# Mutating a nanobody against a Pseudomonas antitoxin domain

A glutamate stood out at this site, a charged residue on a helix among largely hydrophobic neighbours. The target was an antitoxin Xre/MbcA/ParS toxin-binding domain-containing protein from Pseudomonas, possibly just one domain of it, and the binder was a nanobody (VHH). Every structure and binding outcome here was computed, and none was measured.

Target sequence: MLHDLVHEGLPFEYLDRIASLLQAQRVVITKAICIAPSTLARRAIAGRFNAVESDRLVALVAVFEEALSLFENDVAAATEWMSSPVRGLGSKCPLDMLGTRVETKAVFDFIGQLERGVLV

Starting nanobody: QVQLVESGGGSAQPGGSLRLSCAVSGSLFSNTAVGWFRQAPGKQRELVARIRIRTGTTNYADSVKGRFTISRDNGWNTVYLQSNSLKPEDSAVYYCNVKQTLRAIGLDVDYWGQGTQVTVSS

A model of the two together, with the target as the first chain:
């Protein structure tokens, strides 16, 4: 089964599932994936996100899972961290860094280093 | 977004060796497996070797055990497949794969390279 779900697009229902997962409003998720309200309305009708939006949703969930590990599965703490400026990320919020490949990589690398306790 | 570029394919004689490399761009979270699959003409793509980032645990297809070794550099920027004692039946397109598991939403996401041809003369 070599099916590329991200390329085909994640089902639109993942938006509210991810919002519930983070205990956050829908707008927190849609802002993080850089989707305009008019585009979001079109995706709701289509039933799926496009590939770029889907990749950003995957990255968002991956970042959240790593943040949960840092905060011992405290959802509220993890979500708050992701919504707050982080000095190690140039005082940007992790949720604001999912719009470009470079920024997304920076977030992933930073969390990975913190999780392992290694700065080398 | 993860991007994968394979290299190191080519021709070999039976009993020879090739070292395949996969350059990995992007960030790999701890709940990720990196592996090699291969596909010969008219056959299904099959797992050759896999390594998990968190544990270093490796898995090999029975057909390559003892002959092939998966490894990586310290930063997971490159993953290797050392392919020894090559046989004509090892001829295939070899694909690098990254599988990221998102347990919170029950989703596996696969990323694939474009593949590199390995041809072992008969």

Numbering ran sequentially along each chain, with no antibody scheme. The nanobody's CDR3 loop lay across the target's hydrophobic patch and hydrogen-bonded through its backbone to that glutamate, Glu65, while CDR1 reached the target's Glu66, Lys105 and Phe108. Each variant was made from the current lead, initially the starting nanobody, and compared with it.

## 1. Ile105Ser and Leu107Ala

In CDR3, Ile105 packed against the target's Tyr14 and Val61 and made a backbone hydrogen bond to its Arg17, while Leu107 rested on target Leu5. On this prediction, Ile105Ser with Leu107Ala would make binding much weaker. No reliable pose emerged. Shortening both side chains probably removed too much hydrophobic packing, though their shares could not be separated.

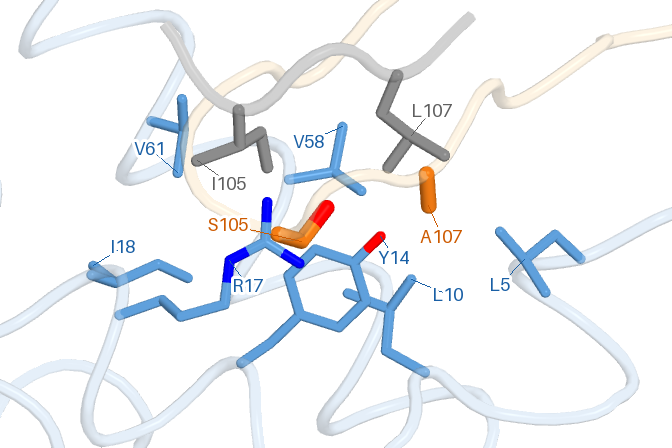
Ile105Ser and Leu107Ala, overlaid on the earlier pose near target Leu5, Tyr14 and Val61, with old side chains gray, new ones orange and target residues blue. Dashes in these pictures mark polar contacts in a single prediction; the discussion ignores those that don't recur across predictions.

## 2. Thr101Asn and Ile105Ala

Ile105Ala trimmed the same isoleucine to a methyl group, and Thr101Asn replaced a CDR3 residue that only grazed target Glu65. Modelled with the target, this variant seemed a far weaker binder and could not be placed with confidence. Alanine is nonpolar but probably too short to span the target's Tyr14 and Val61; the asparagine may also have cost something.

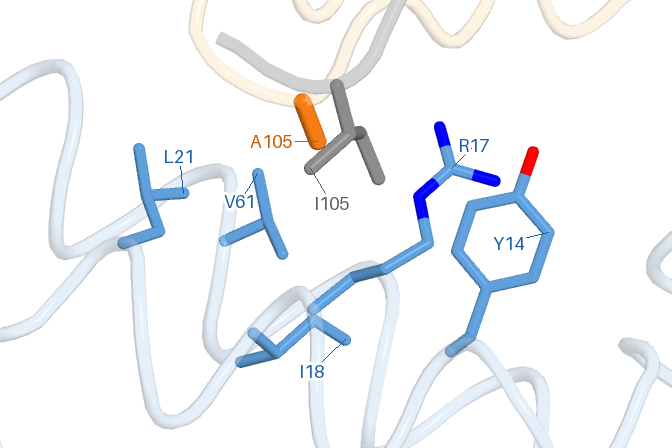
Ile105Ala beside target Tyr14, Arg17 and Val61.

## 3. Phe29Tyr and Ile105Tyr

Phe29Tyr added a hydroxyl to a CDR1 ring lying on the target's Ala62 and Phe108, and Ile105Tyr put a ring in the isoleucine's place. Binding was assessed computationally as far weaker than the current lead's, with no dependable pose. A broad, polar-tipped ring may fit poorly where a branched aliphatic chain sat, but either tyrosine could have been responsible.

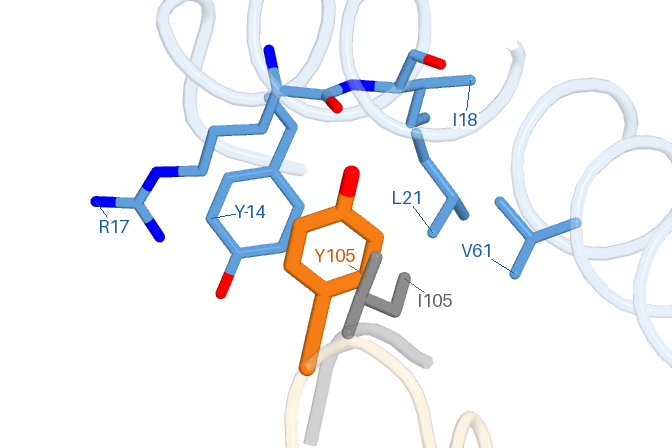
Ile105Tyr near target Tyr14, Ile18 and Val61.

## 4. Ser27Arg and Tyr111Phe

Ser27 in CDR1 lay against target Lys105, and Tyr111 in CDR3 hydrogen-bonded to target Asp55. In silico, affinity declined with Ser27Arg and Tyr111Phe, and the pose was uncertain. Phenylalanine lacks the hydroxyl for that bond, and arginine brought bulk and positive charge toward a lysine, so both were plausible causes.

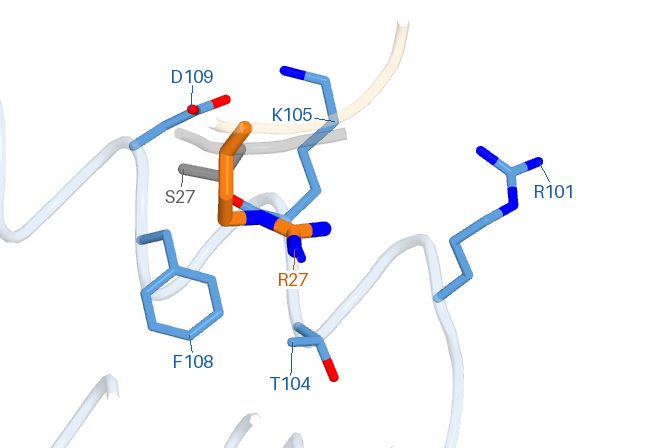
Ser27Arg near target Arg101, Lys105 and Phe108.

## 5. Leu28Ile and Val34Met

Leu28Ile and Val34Met changed CDR1 residues that had no consistent contact with the target. The prediction was that the pair would weaken binding greatly, and no trustworthy pose was found. Contacts did not explain this. Position 34 usually points into a nanobody's core, where a longer methionine might have disturbed the support for the loops.

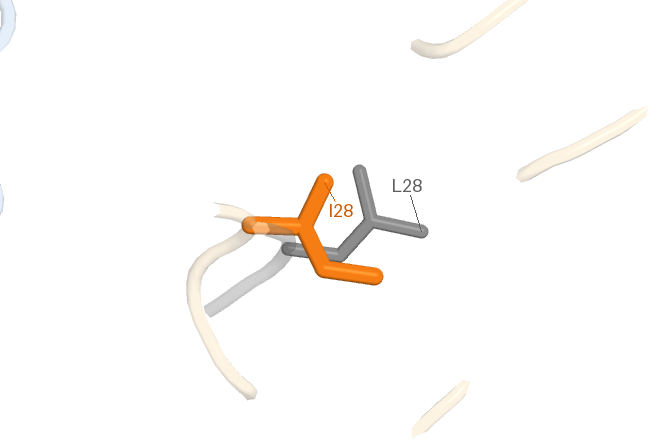
Leu28Ile overlaid on the earlier pose, with no target residue close enough to draw.

## 6. Phe29Gln and Arg103Leu

Phe29Gln removed the ring from the target's Ala62 and Phe108, and Arg103Leu changed a CDR3 residue whose backbone bonded to target Glu65. The modelled variant appeared to be a weaker binder. Leu103 kept the backbone bond. Gln29 still touched target Ala62 and hydrogen-bonded to Glu65, but left Phe108. Losing a positive charge near the glutamate may have mattered, though neither mutation was tested alone.

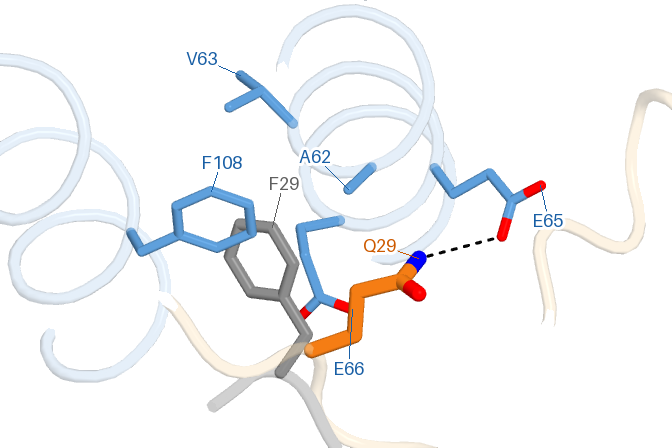
Phe29Gln among target Ala62, Glu65 and Phe108.

## 7. Phe29Ser, Arg52Tyr and Ala104Leu

Phe29Ser put a small polar residue in the ring's place, and Arg52Tyr changed a CDR2 position with no steady target contact. Ala104Leu enlarged a CDR3 residue that touched target Leu21 and Glu65 and bonded to the latter through its backbone. Computed binding was stronger than the current lead's, and this variant took over.

Leu104 kept the backbone bond and packed against the target's Phe64, Glu65 and Leu68. Ser29 lay on target Glu66 and Phe108, the binder's Asn31 gained a hydrogen bond to Glu65, and Tyr52 made no lasting contact. Leucine covering more hydrophobic surface was a likely reason, although the gain belonged to the three mutations together.

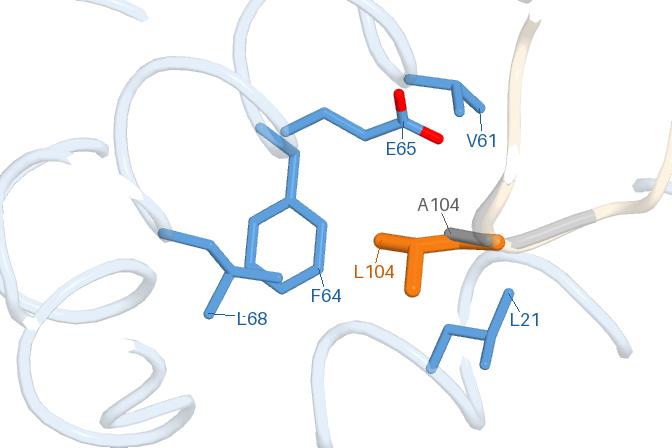
Ala104Leu beside target Leu21, Phe64, Glu65 and Leu68.

## 8. Gln100Trp and Leu102Met

In CDR3, Gln100 brushed the target's Val58 and Ala62, while Leu102 packed against both and against Val61. In silico, affinity fell sharply with Gln100Trp and Leu102Met, and no convincing pose remained. Tryptophan may have been too bulky beside the helix, or flexible methionine a poorer fit than leucine.

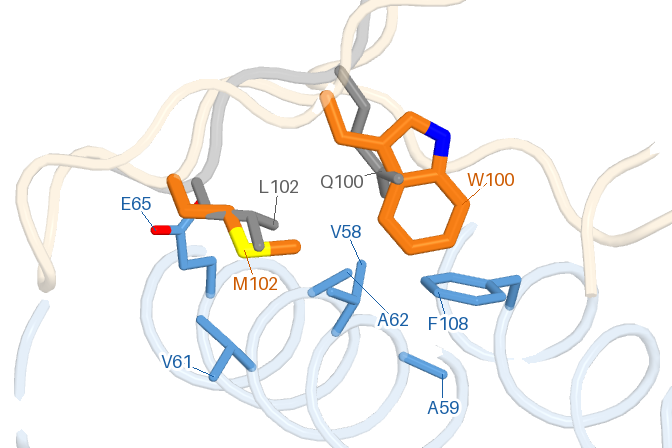
Gln100Trp and Leu102Met facing target Val58, Val61 and Ala62.

## 9. Gly26Asn, Ser27Pro and Tyr111Glu

Gly26 skimmed the target's Arg101 and Lys105, Ser27 packed on its Lys105 and Phe108, and Tyr111 now only grazed its Asp55 and Val58. On this prediction, Gly26Asn, Ser27Pro and Tyr111Glu would weaken binding. Yet Asn26 hydrogen-bonded to target Arg101, Pro27 added packing on target Thr104, and Glu111 bonded to target His7. A stiffer CDR1, or an acid near target Asp55, may have outweighed those contacts.

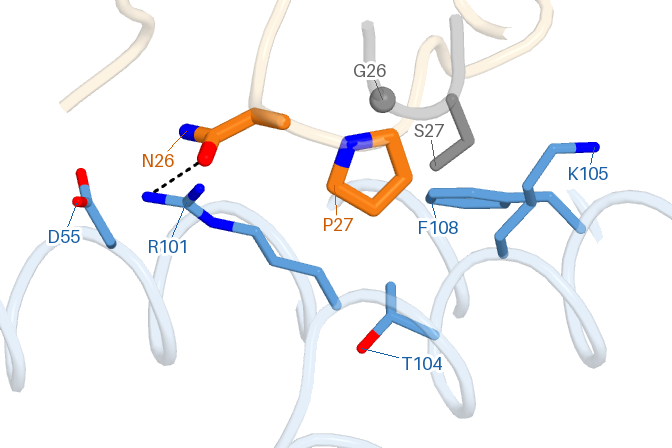
Gly26Asn and Ser27Pro near target Arg101, Thr104, Lys105 and Phe108.

## 10. Leu102Phe, Arg103Lys and Leu107Gly

Leu102Phe enlarged the residue on target Val58, Val61 and Ala62, Arg103Lys kept the charge near target Glu65, and Leu107Gly removed the side chain on target Leu5. In the modelled complex, the variant seemed to bind more weakly.

Phe102 and Lys103 retained the old contacts. Phe102, Ile105 and Val109 now packed on target Leu2, which Gly107 scarcely reached, and the binder's Asp108 paired backbones with target His3. Packing on the target's Leu5 was lost, as was Val109's on Val6 and Val58, which suggested that the rearrangement was a poor trade.

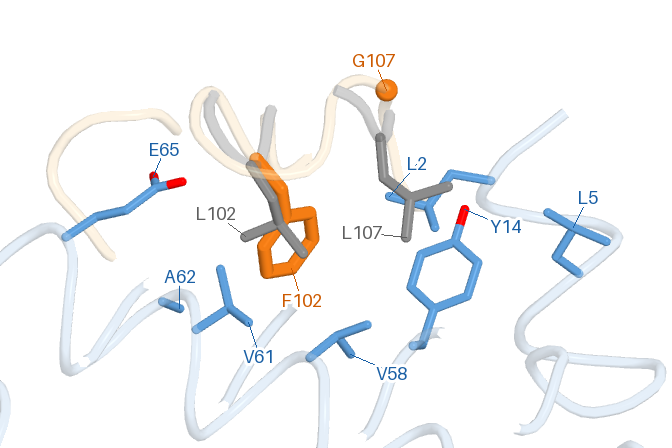
Leu102Phe and Leu107Gly with target Leu2, Leu5, Val58 and Val61.

## 11. Ser27Val, Ser30Gly and Tyr111Thr

Ser27Val changed the residue on target Lys105 and Phe108, Ser30Gly one whose side chain and backbone bonded to target Glu66, and Tyr111Thr the ring near target Asp55. Predicted binding was weaker than the current lead's. Val27 packed on target Thr104 and Phe108, Gly30 kept only the backbone bond, and Thr111 just reached target Asp4. The binder's Arg54 gained salt bridges to target Glu66 and Glu115, apparently too little to compensate.

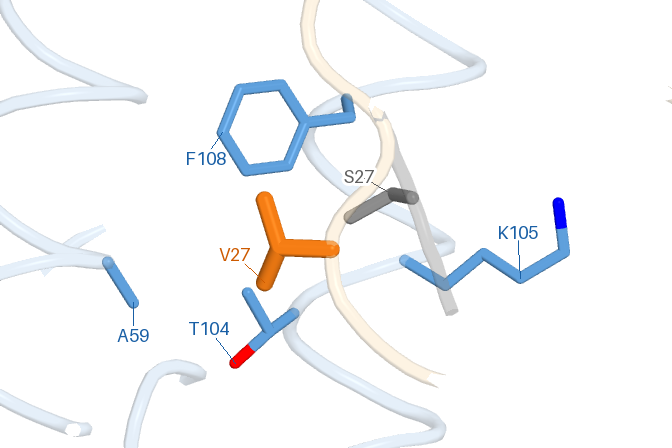
Ser27Val near target Thr104, Lys105 and Phe108.

## 12. Gln100Glu, Thr101Asn and Arg103Pro

Gln100Glu and Thr101Asn altered light contacts with the target's Val58, Ala62 and Glu65, while Arg103Pro replaced a residue bonded to Glu65 through its backbone. Computed affinity dropped steeply. The pose shifted: Pro103 merely packed on target Glu65, Asn101 lost contact, Glu100 only brushed target Val58, and the binder's Val109 left that valine. Proline has no backbone NH to donate, a likely cause, and the added negative charge may have compounded it.

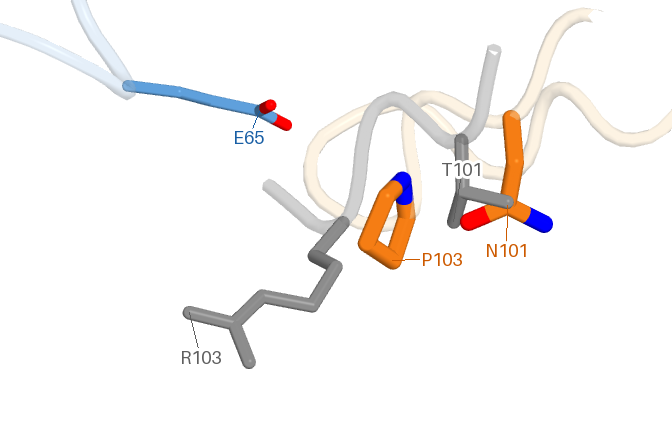
Arg103Pro and Thr101Asn beside target Glu65.

## 13. Leu28Ile and Tyr52Ser

Leu28Ile and Tyr52Ser changed residues without steady target contacts. By this prediction, binding would be about the same, so the current lead stayed. Ile28 grazed target Phe108, Ser52 remained uninvolved, and the binder's Leu104 picked up target Leu21. This tolerance pointed toward Val34Met as the problem in variant 5, and suggested that Tyr52 had contributed little in variant 7.

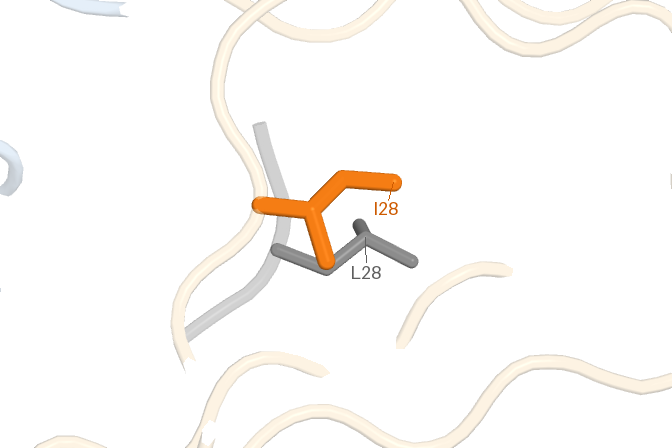
Leu28Ile, with no target residue near enough to be shown.

## 14. Ser27Gly and Arg54Lys

Ser27Gly removed the side chain lying on target Lys105 and Phe108, and Arg54Lys changed a CDR2 residue with no consistent contact. The modelled variant seemed a stronger binder and became the current lead. Gly27 touched those residues only lightly, and Lys54 made no steady contact. Elsewhere, the binder's Gln1 packed on target Asp55 and bonded to the backbone of target Leu98, while Leu104 gained target Leu21. Glycine may have let the nanobody's N-terminus settle closer, though its effect was not isolated.

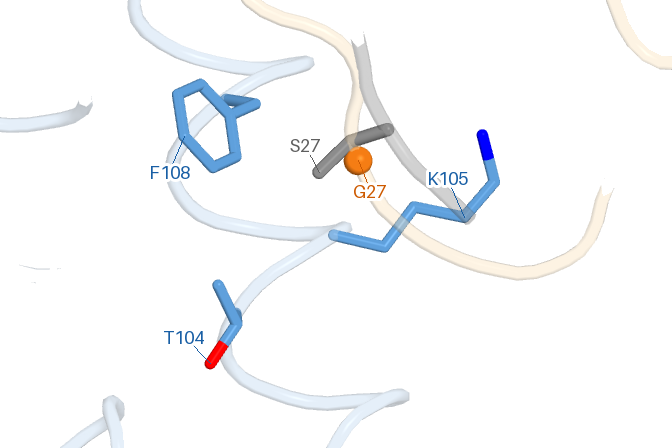
Ser27Gly beside target Thr104, Lys105 and Phe108.

## 15. Leu28Phe, Leu104Lys and Ile105Thr

Leu28 grazed target Phe108, Leu104 packed on target Leu21, Phe64 and Glu65, and Ile105 covered target Tyr14 and Val61. With Leu28Phe, Leu104Lys and Ile105Thr, binding was predicted to be far weaker than the current lead's, and no credible pose formed. Putting a charge and a hydroxyl onto the hydrophobic patch was the probable cause, even with target Glu65 near the lysine.

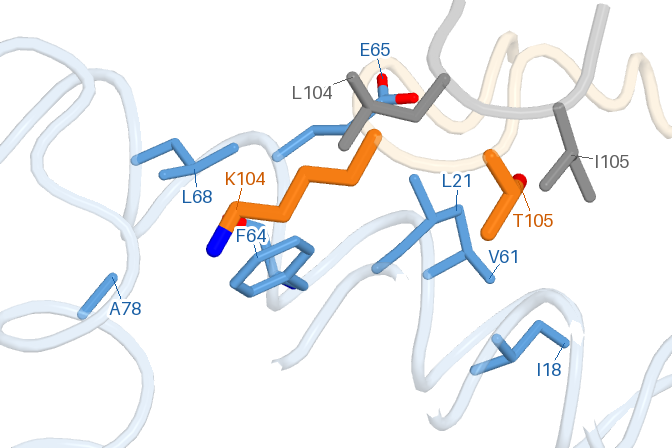
Leu104Lys and Ile105Thr overlaid on the earlier pose near target Leu21, Val61, Phe64 and Glu65.

## 16. Leu28Ile and Gln100Met

Leu28Ile changed the residue skimming target Phe108, and Gln100Met the one skimming target Val58 and Ala62. In silico, affinity improved, making this variant the current lead. Both new residues touched the same partners just as lightly, and the binder's Ser29 stopped packing on target Phe108, so contacts did not explain the gain. Since Leu28Ile had appeared in a neutral variant, methionine was the likelier contributor, perhaps suiting its nonpolar neighbours better than an amide.

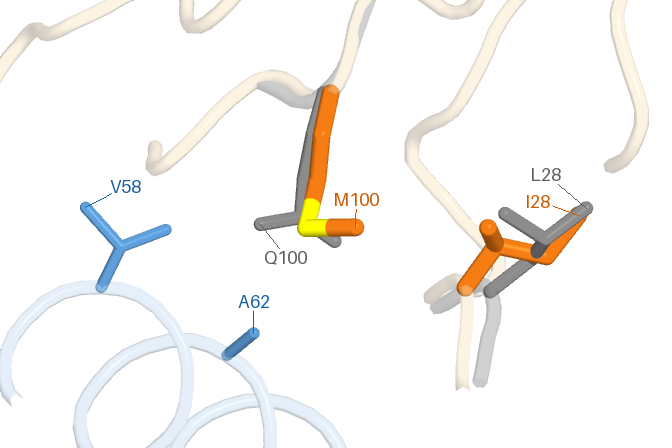
Gln100Met and Leu28Ile, with target Val58 and Ala62.

## 17. Ser29Thr, Thr101Lys and Leu104Ile

Ser29 lay on target Glu66, Thr101 brushed target Glu65, and Leu104 packed on target Leu21, Phe64 and Glu65. On this prediction, Ser29Thr, Thr101Lys and Leu104Ile would make binding much weaker.

Thr29 added target Ala62 and Phe108, while Lys101 only brushed Glu65. Ile104 kept its backbone bond but swapped target Leu21 for Val61, and the binder's Ile105 and Trp112 gained target Leu21 and Leu2, respectively. The extra contacts did not explain the decline. Isoleucine's branching near the backbone, or the loss of Thr101, may have strained CDR3.

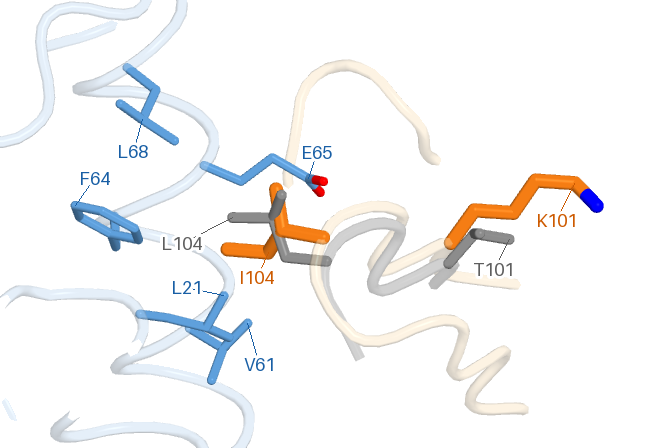
Leu104Ile and Thr101Lys near target Leu21, Val61, Phe64 and Glu65.

## 18. Gly26Asn, Gly27Leu and Leu102Phe

Gly26Asn and Gly27Leu added side chains where glycines skimmed the target's Arg101, Lys105 and Phe108, and Leu102Phe enlarged the residue on target Val58, Val61 and Ala62. Modelled in complex, the variant appeared a far weaker binder.

Asn26 packed on target Arg101, Leu27 grazed target Phe108, and Phe102 additionally reached target Glu65. CDR3 also gained contacts with the target's Leu10, Tyr14 and Leu21. However, the binder's Gln1 lost its hold on target Ala59, Leu98 and Thr104, suggesting that a bulkier CDR1 had displaced the N-terminus.

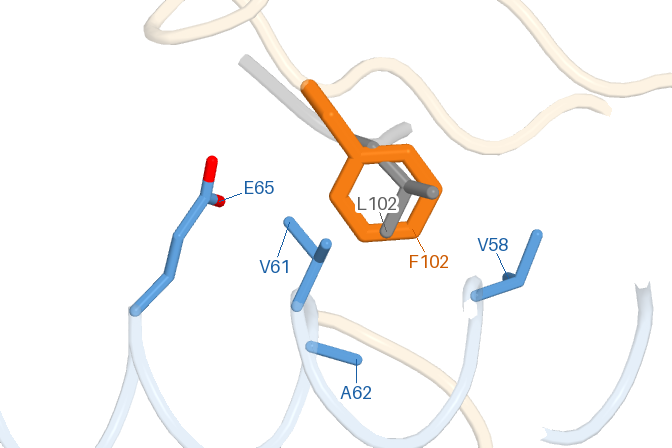
Leu102Phe facing target Val58, Val61, Ala62 and Glu65.

## The final design and what this target wanted

Variant 16 was the best overall, carrying Ser27Gly, Leu28Ile, Phe29Ser, Arg52Tyr, Arg54Lys, Gln100Met and Ala104Leu. It had a confidently modelled interface and was predicted to bind far more strongly than the starting nanobody.

Final nanobody: QVQLVESGGGSAQPGGSLRLSCAVSGGISSNTAVGWFRQAPGKQRELVARIYIKTGTTNYADSVKGRFTISRDNGWNTVYLQSNSLKPEDSAVYYCNVKMTLRLIGLDVDYWGQGTQVTVSS

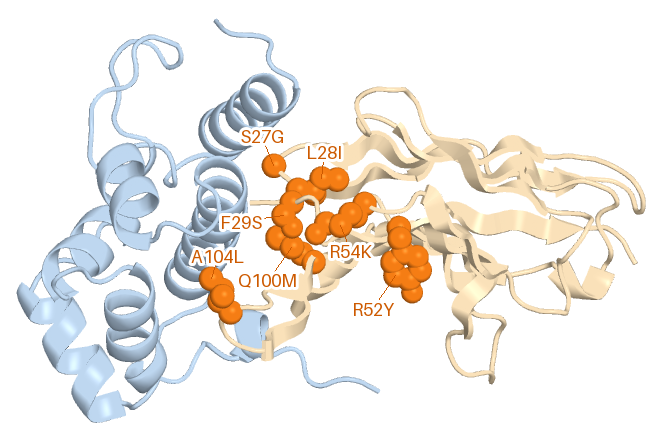
The whole final complex, with the target pale blue, the binder pale orange and side chains that differ from the start as orange spheres.

The predictions favored aliphatic CDR3 side chains on the target's hydrophobic patch: Leu102 on Val58, Val61 and Ala62; Leu104 on Leu21 and Phe64; Ile105 on Tyr14 and Val61; Leu107 on Leu5; and Val109 on Val6 and Val58. Methionine appeared to suit binder position 100 at the edge.

Around that core, they favored backbone hydrogen bonds from binder positions 103 and 104 to target Glu65, with Ser30 bonding to target Glu66 and Tyr111 to target Asp55. Glycines at binder positions 26 and 27 seemed to leave room for Gln1 to reach the target's Asp55, Leu98, Arg101 and Thr104. The framework's Gln3 and Asn77 added bonds to target Arg101 and Lys105, respectively.

Because mutations always came in groups, individual warnings remained inferences. On the binder, the predictions argued against replacing Ile105 or Thr101, shrinking Leu107, or introducing proline at 103, charge at 104, an aromatic ring at 102 or bulk at 27. Added contacts alone were a poor guide, as several variants gained them while their predicted binding weakened.